User: The target is a PD-(D/E)XK nuclease domain-containing protein from Bacillota.

Target sequence: MSPGGKGTKTGAFWEQVIKPVLEIHYSGLFQTHVPVGNQLFGATYYADFVVQDDTGGIIVSAKWQQVRGTAEQKLLYEIASLISIIRNSDKYRKAYVVLGGTGFSRGARSFLLHNKHLEVLADGYLVEVISLEDFLARANRGEL

Starting nanobody, numbered sequentially: EVQLVESGGGLVQAGGSLRLSCVASGITLGSGFNAWYRQPPGNERDWVATIQGGSTSYADSVKGRFTVSRDNAKNTLYLQMNSLEPEDTATYYCWDGRNRIWGQGTLVTVSS

Folding the sequences together gives this model.
């Protein structure tokens, strides 16, 4: 995990929060900090988790914003990059973008959690934006 | 076998209503991520509505006229379409995000 910014403790937090829930139904079936492909402008995209099942890899990207900031402005670029990665690979079938923290603006939370990227990005259905709480519930049921 | 089957399309006059159904078999829709898309003749497939858990969202062009819902006892996704206009003419598809499958589509034709 890369140190710095408001995400410095995020890797350890995600391992403490998400990993135990993944162990319920996906023990031995997931990896952390995985290079999954290239973003639209060329940089490598590192997923927080990749969960494997019979149908392929599921990318999990956790986005934490505890205080108001500009990180939310980059999320549409990241969603578009994930769409591109999934389309250009036979390894991954979908991505979850998991939102955590209280710092997202009301407009950003509404847009992101209602998956309004579906209106503006072709093949947007490949990426599901989901709250941390709903993601954990789904993972706990083995329904990712 | 895993599939989604849409029904309820047909010919309707402008201002009318239709209710589309999408019955899932071999999978459970549950509280998952499901969507309606439509493809107008000669055009790309456009997003219409999403239901995710108990939350719904709509494309601006249909907001206030269309309602997506899900009946888990019947394992069925619905799209209630009111105040239909000729621009709503399209083949309508349902999508299941967990299994990444599309239905075969149902044609809606709105005459003026």
């Amino acid at each position: 995990m890369s140190p710095g910014g408001k995400g410095t403790k995020t890797g350890a937090f995600w391992e403490q929060v998400i990993k135990p829930v993944l162990e319920i139904h996906y023990s031995g079936l997931f990896q952390t900090h995985v290079p999954v492909g290239n973003q639209l402008f060329g940089a490598t995209y590192y997923a927080d988790f990749v969960v494997q099942d019979d149908t392929g890899g599921i990318i999990v990207s956790a986005k934490w914003q505890q205080v108001r900031g500009t990180a939310e402005q980059k999320l549409l670029y990241e969603i578009a990059s994930l769409i591109s990665i999934i389309r250009n690979s036979d390894k991954y079938r979908k991505a979850y973008v998991v939102l955590g923290g209280t710092g997202f603006s009301r407009g950003a939370r509404s847009f992101l959690l209602h998956n309004k990227h579906l209106e503006v990005l072709a093949d947007g259905y490949l990426v599901e934006v989901i709250s941390l709480e709903d993601f954990l519930a789904r993972a706990n049921r083995g329904e990712l | 076998e895993v599939q989604l089957v849409e029904s309820g399309g047909g010919l309707v006059q402008a201002g009318g209503s239709l209710r589309l159904s999408c019955v899932a078999s071999g999978i459970t829709l549950g509280s998952g991520f499901n969507a309606w898309y439509r493809q107008p003749p000669g055009n790309e497939r456009d997003w219409v509505a999403t239901i995710q858990g108990g939350s719904t969202s709509y494309a601006d062009s249909v907001k206030g006229r269309f309602t997506v819902s899900r009946d888990n006892a019947k394992n069925t996704l619905y799209l209630q379409m009111n105040s239909l206009e000729p621009e709503d003419t399209a083949t309508y598809y349902c999508w299941d995000g967990r299994n990444r499958i599309w239905g075969q589509g149902t044609l809606v034709t709105v005459s003026s």

Expert: Every structure and binding outcome here comes from computation, not experiment.

User: What happens with Phe33→Leu in the nanobody's CDR1 and Thr50→Phe in CDR2?

Expert: The pair brings a large predicted loss. Phe33 originally rests against target Asn115 and Glu128, while Thr50 only grazes Leu118. The variant cannot be placed reliably on the target, and either substitution could be responsible.

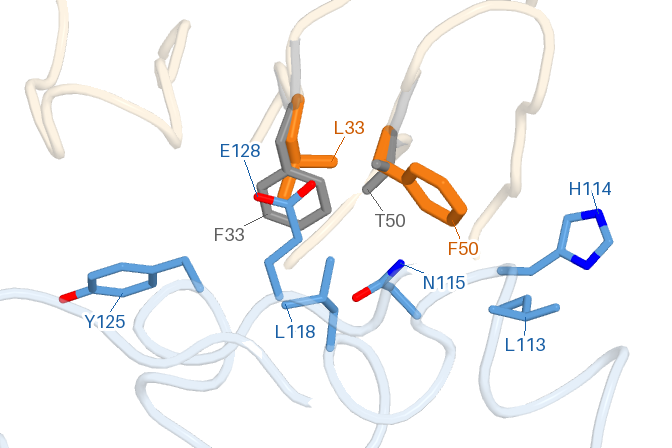
Phe33→Leu and Thr50→Phe overlaid on the earlier pose near target Asn115, Leu118 and Glu128, with old side chains gray, new ones orange and target residues blue. Only one of the repeated predictions is pictured each time, with dashes for its possible hydrogen bonds; the description keeps to bonds found in a majority of the models.

User: And Thr50→Asn alone?

Expert: It ranks about level with the start. Asn50 brushes target His114, Asn115 and Leu118, apparently too lightly to matter. The starting sequence remains the working design.

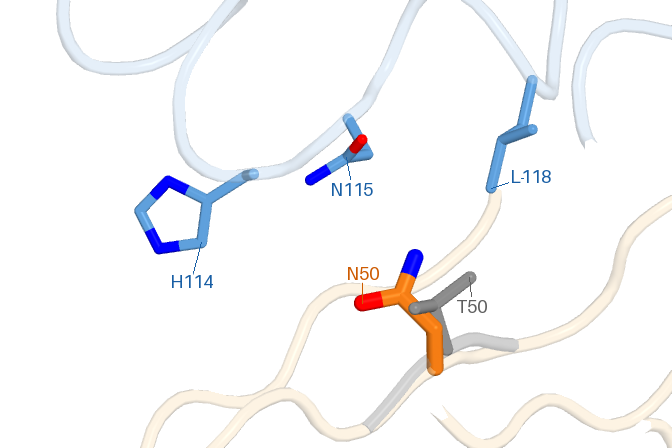
Thr50→Asn beside target His114, Asn115 and Leu118.

User: What about Gly30→Ser in CDR1?

Expert: This is favored by the calculation and enters the working design. Neither residue keeps a steady hold on the target, so the contacts do not explain the gain.

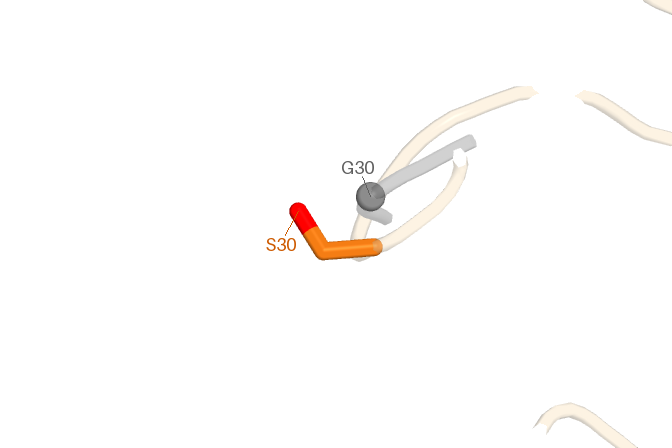
Gly30→Ser, with no target residue close enough to draw.

User: How do Ser31→Tyr in CDR1 and Thr50→Ile fare together?

Expert: Predicted affinity decreases sharply. In the working design, Ser31 skims target Arg138, Arg141 and Glu143, and Thr50 skims Leu118. Both replacements are larger and might crowd the interface, but the variant has no dependable pose in which to check. Neither is kept.

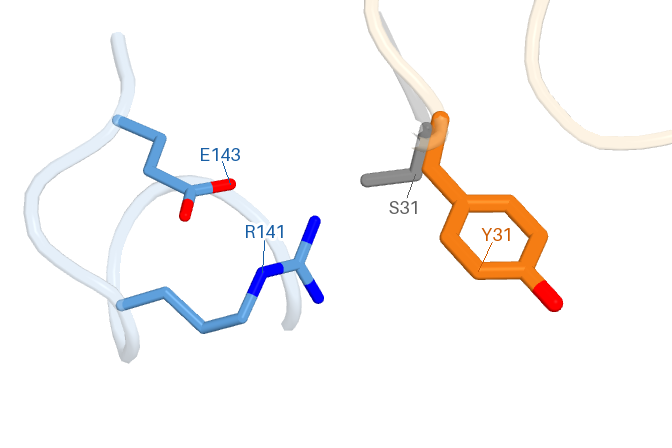
Ser31→Tyr overlaid on the earlier pose near target Arg141 and Glu143.

User: And Thr50→Met with Ser55→Thr, both in CDR2?

Expert: The variant ranks higher and becomes the working design. Met50 settles against target His114 and Leu118, and Thr55 against His114, where the old residues made only glancing contact. Methionine's flexible chain and threonine's extra methyl plausibly fill space, offsetting the loss of binder Gln52's hydrogen bond to target Asn115. Their separate contributions are unknown.

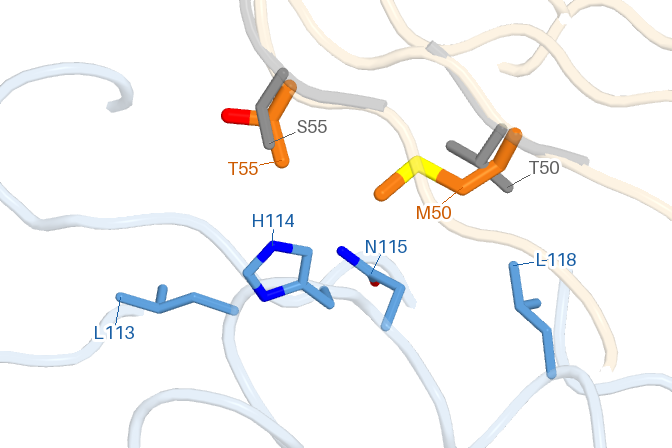
Thr50→Met and Ser55→Thr beside target His114 and Leu118.

User: What does Phe33→Lys do?

Expert: It is predicted to be severely damaging. Phe33 lies against target Asn115, Leu118 and Glu128, whereas the lysine variant finds no trustworthy binding position. The ring's broad nonpolar face seems to matter more than a possible charge pairing with Glu128, so Phe33 stays.

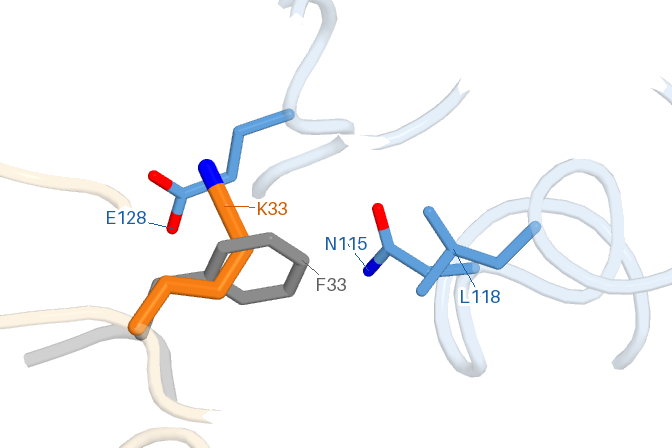
Phe33→Lys overlaid on the earlier pose near target Asn115, Leu118 and Glu128.

User: How about Trp95→Ile in CDR3?

Expert: That is a predicted gain, and the working design takes it. Isoleucine keeps tryptophan's contact with target Tyr125. Binder Phe33 now reaches Tyr125 too, and Gln52 nestles against target Glu128, suggesting that the smaller side chain lets its neighbors fit more closely. Meanwhile, binder Arg98 replaces Arg100 in a like-charge approach to target Arg93.

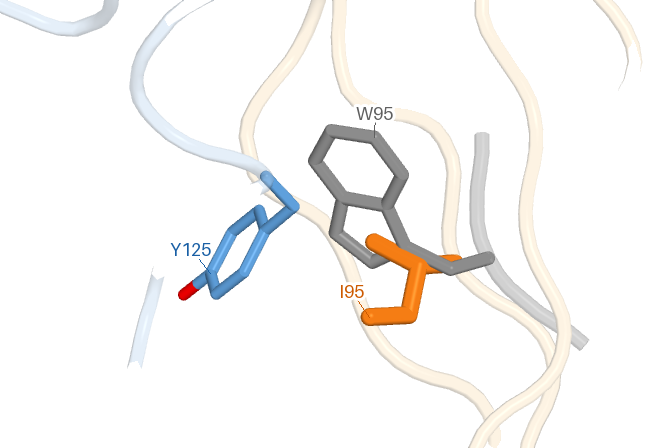
Trp95→Ile beside target Tyr125.

User: And Ile95→Val from there?

Expert: Predicted affinity is essentially unchanged. Valine still meets target Tyr125, so either branched hydrophobic residue appears sufficient. Ile95 is retained.

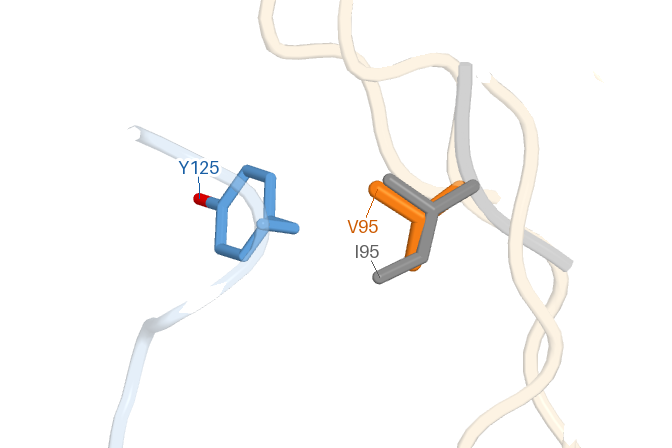
Ile95→Val beside target Tyr125.

User: What about the reversion Ser30→Gly?

Expert: The calculation rates it about the same. Again, neither residue engages the target consistently. Ser30 stays, although its earlier advantage is not evident in this background.

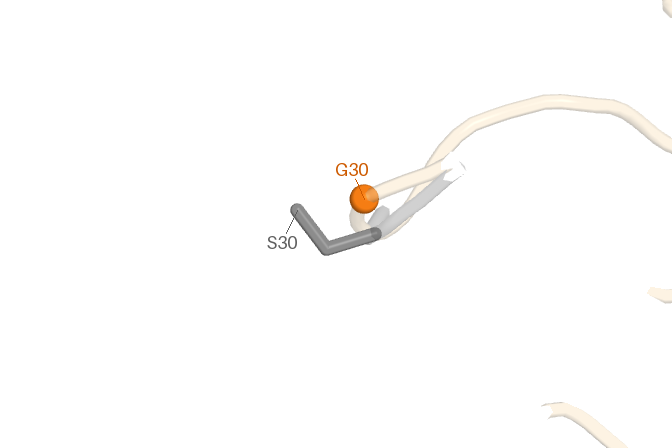
Ser30→Gly, with no target residue within drawing range.

User: What comes of Ser31→Gly?

Expert: It is predicted to be tolerated, without improving on serine. Ser31 now hydrogen-bonds to target Glu143 and, through its own backbone, to Arg138. Glycine keeps only the backbone bond, suggesting that the Glu143 bond is dispensable.

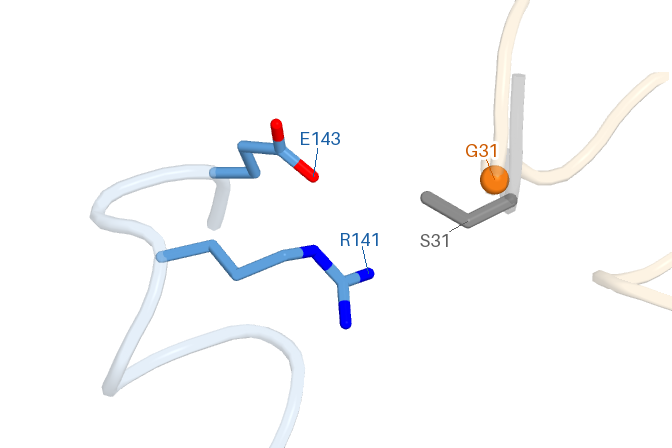
Ser31→Gly near target Arg141 and Glu143.

User: And Arg100→Tyr in CDR3?

Expert: This variant ranks far lower and is set aside. Arg100 hydrogen-bonds to the backbone of target Tyr92 and lies along Arg93 and Leu126. With tyrosine, no convincing complex emerges. A rigid ring probably cannot reproduce arginine's flexible reach and hydrogen-bonding tip.

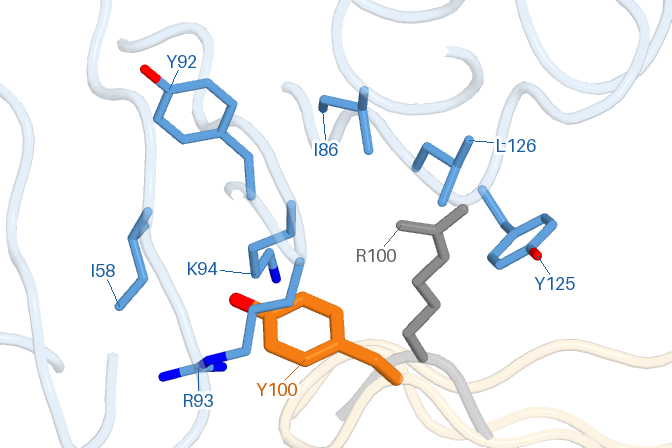
Arg100→Tyr overlaid on the earlier pose near target Tyr92, Arg93 and Leu126.

User: How does Ser31→His compare?

Expert: It makes little predicted difference. Histidine preserves the backbone bond to target Arg138 and trades the Glu143 bond for hydrogen bonding and packing with Arg141, while binder Gln52 loses its packing against target Glu128. The changes seem to balance, and Ser31 remains.

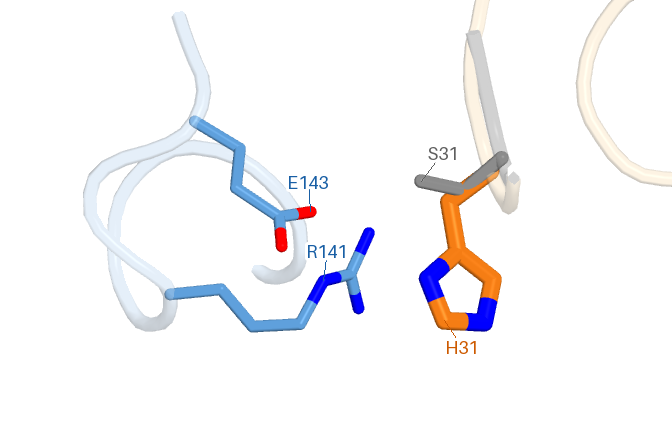
Ser31→His beside target Arg141 and Glu143.

User: What does Phe33→Lys do now that Ile95 is present?

Expert: It is again strongly disfavored by the calculation. Phe33 here touches target Tyr125 as well as Asn115, Leu118 and Glu128, and lysine once more leaves the binding position uncertain. That reinforces the case for keeping the ring.

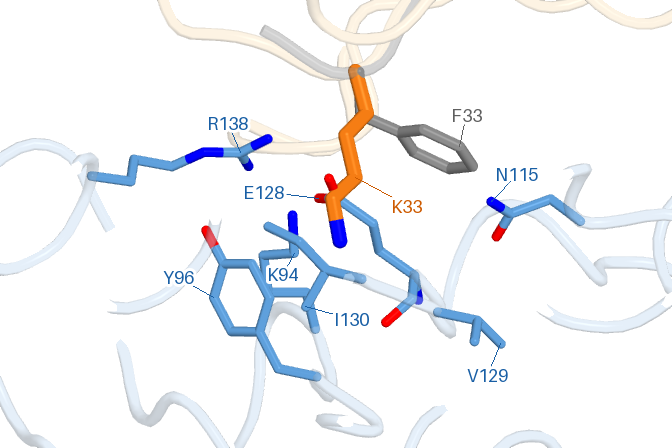
Phe33→Lys overlaid on the earlier pose near target Lys94, Asn115 and Glu128.

User: And Tyr58→Glu in CDR2?

Expert: The ranking hardly moves. Both residues hydrogen-bond to target Lys116 through their own backbone, which may explain why such different side chains serve equally. Binder Met50 loses contact with target Asn115 at no apparent cost. The working design keeps Tyr58.

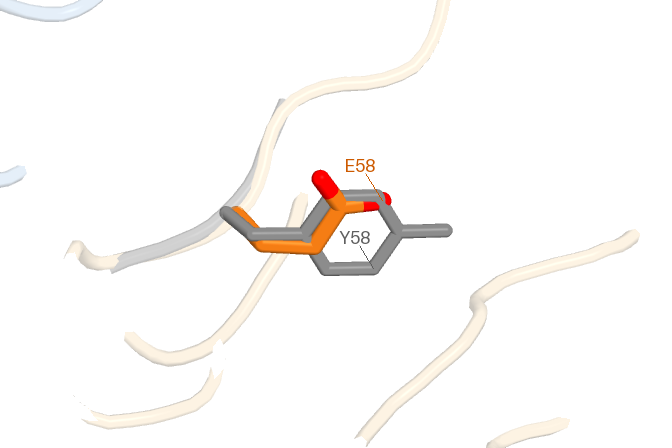
Tyr58→Glu, with no target residue near enough to show.

User: What about Ser31→Asp with Gly32→Pro in CDR1?

Expert: Predicted affinity decreases, so the pair is dropped. Position 31 loses its hydrogen bonds to target Arg138 and Glu143, and both new residues merely brush Arg138, as Gly32 did. Binder Tyr37 also leaves target Tyr125. Proline may distort the loop, or aspartate may be repelled by Glu143, but this variant cannot separate the two.

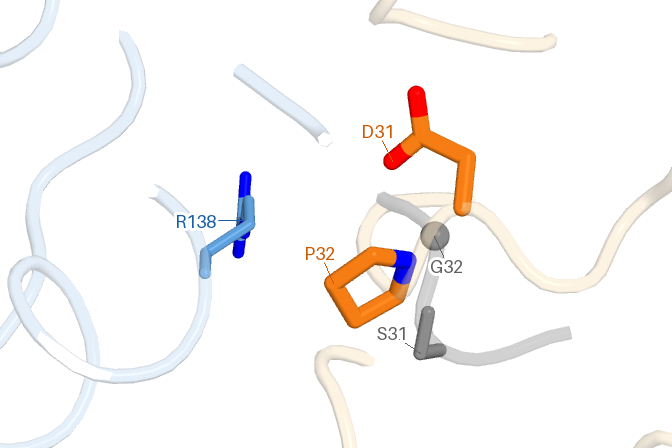
Ser31→Asp and Gly32→Pro near target Arg138, with the earlier binder overlaid on the new pose.

User: And Phe33→Ala with Ile95→Glu?

Expert: Together they give a steep predicted loss and are not adopted. Both original residues contact target Tyr125, with Phe33 also covering Asn115, Leu118 and Glu128. The variant yields no reliable pose. Removing the ring or putting a charge in this largely nonpolar patch could each be to blame.

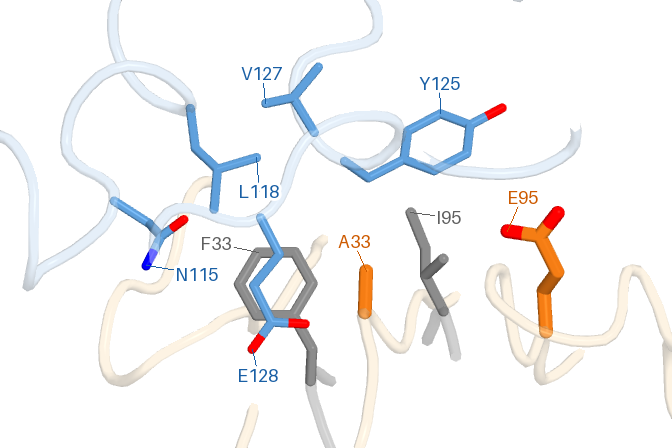
Phe33→Ala and Ile95→Glu overlaid near target Asn115, Leu118, Tyr125 and Glu128.

User: How does Gly97→Arg in CDR3 fare?

Expert: It ranks much lower. Gly97 only grazes target Lys94 and Tyr125. Arginine presses against both, forms a salt bridge with Glu128 and hydrogen-bonds to the backbone of Ala95, Tyr125 and Leu126. However, its charge sits near target Lys94 and Arg138. Binder Phe33 also loses contact with Tyr125, while Arg100 and Trp102 lose their hydrogen bonds to Tyr92 and Tyr125, respectively. Repulsion and displaced neighbors probably outweigh the new contacts, so Gly97 stays.

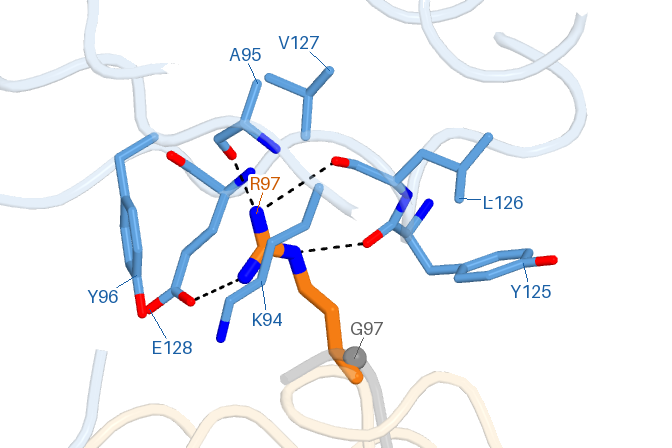
Gly97→Arg among target Lys94, Ala95, Tyr125, Leu126 and Glu128.

User: Which design is best overall?

Expert: The one carrying Gly30→Ser, Thr50→Met, Ser55→Thr and Trp95→Ile ranks far above the start, with a confidently predicted interface.

Final sequence: EVQLVESGGGLVQAGGSLRLSCVASGITLSSGFNAWYRQPPGNERDWVAMIQGGTTSYADSVKGRFTVSRDNAKNTLYLQMNSLEPEDTATYYCIDGRNRIWGQGTLVTVSS

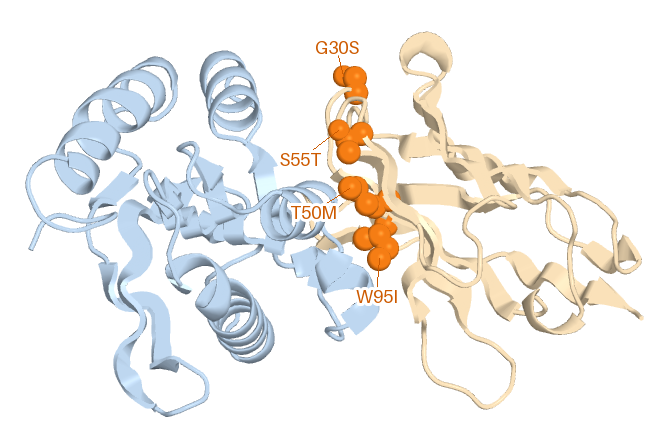
The final complex, with the target pale blue, the binder pale orange and side chains that differ from the start as orange spheres.

User: What does this target want from a binder?

Expert: The predictions favor nonpolar cover over target Leu118 and Tyr125. Binder Phe33 touches both, and every variant replacing it ranks far lower. A compact isoleucine or valine at 95 joins framework Tyr37 and Trp102 around Tyr125, while Met50 and framework Trp47 meet Leu118. Met50 is favored together with Thr55, though neither is assessed alone.

Polar contacts surround this patch. Arginine is preferred to tyrosine at binder position 100, where it reaches the target's Tyr92 backbone. Binder Gln52, Ser57, Asp60 and Arg98 bond to target Glu128, His114, Lys116 and Glu143, respectively, although no variant tests them. Positions 31 and 58 accept varied side chains in variants that preserve their backbone hydrogen bonds.

The calculations argue against lysine at 33, tyrosine at 100 and the Asp31–Pro32 pair. They also favor glycine over arginine at 97, where added contacts appear to come at the expense of the surrounding fit.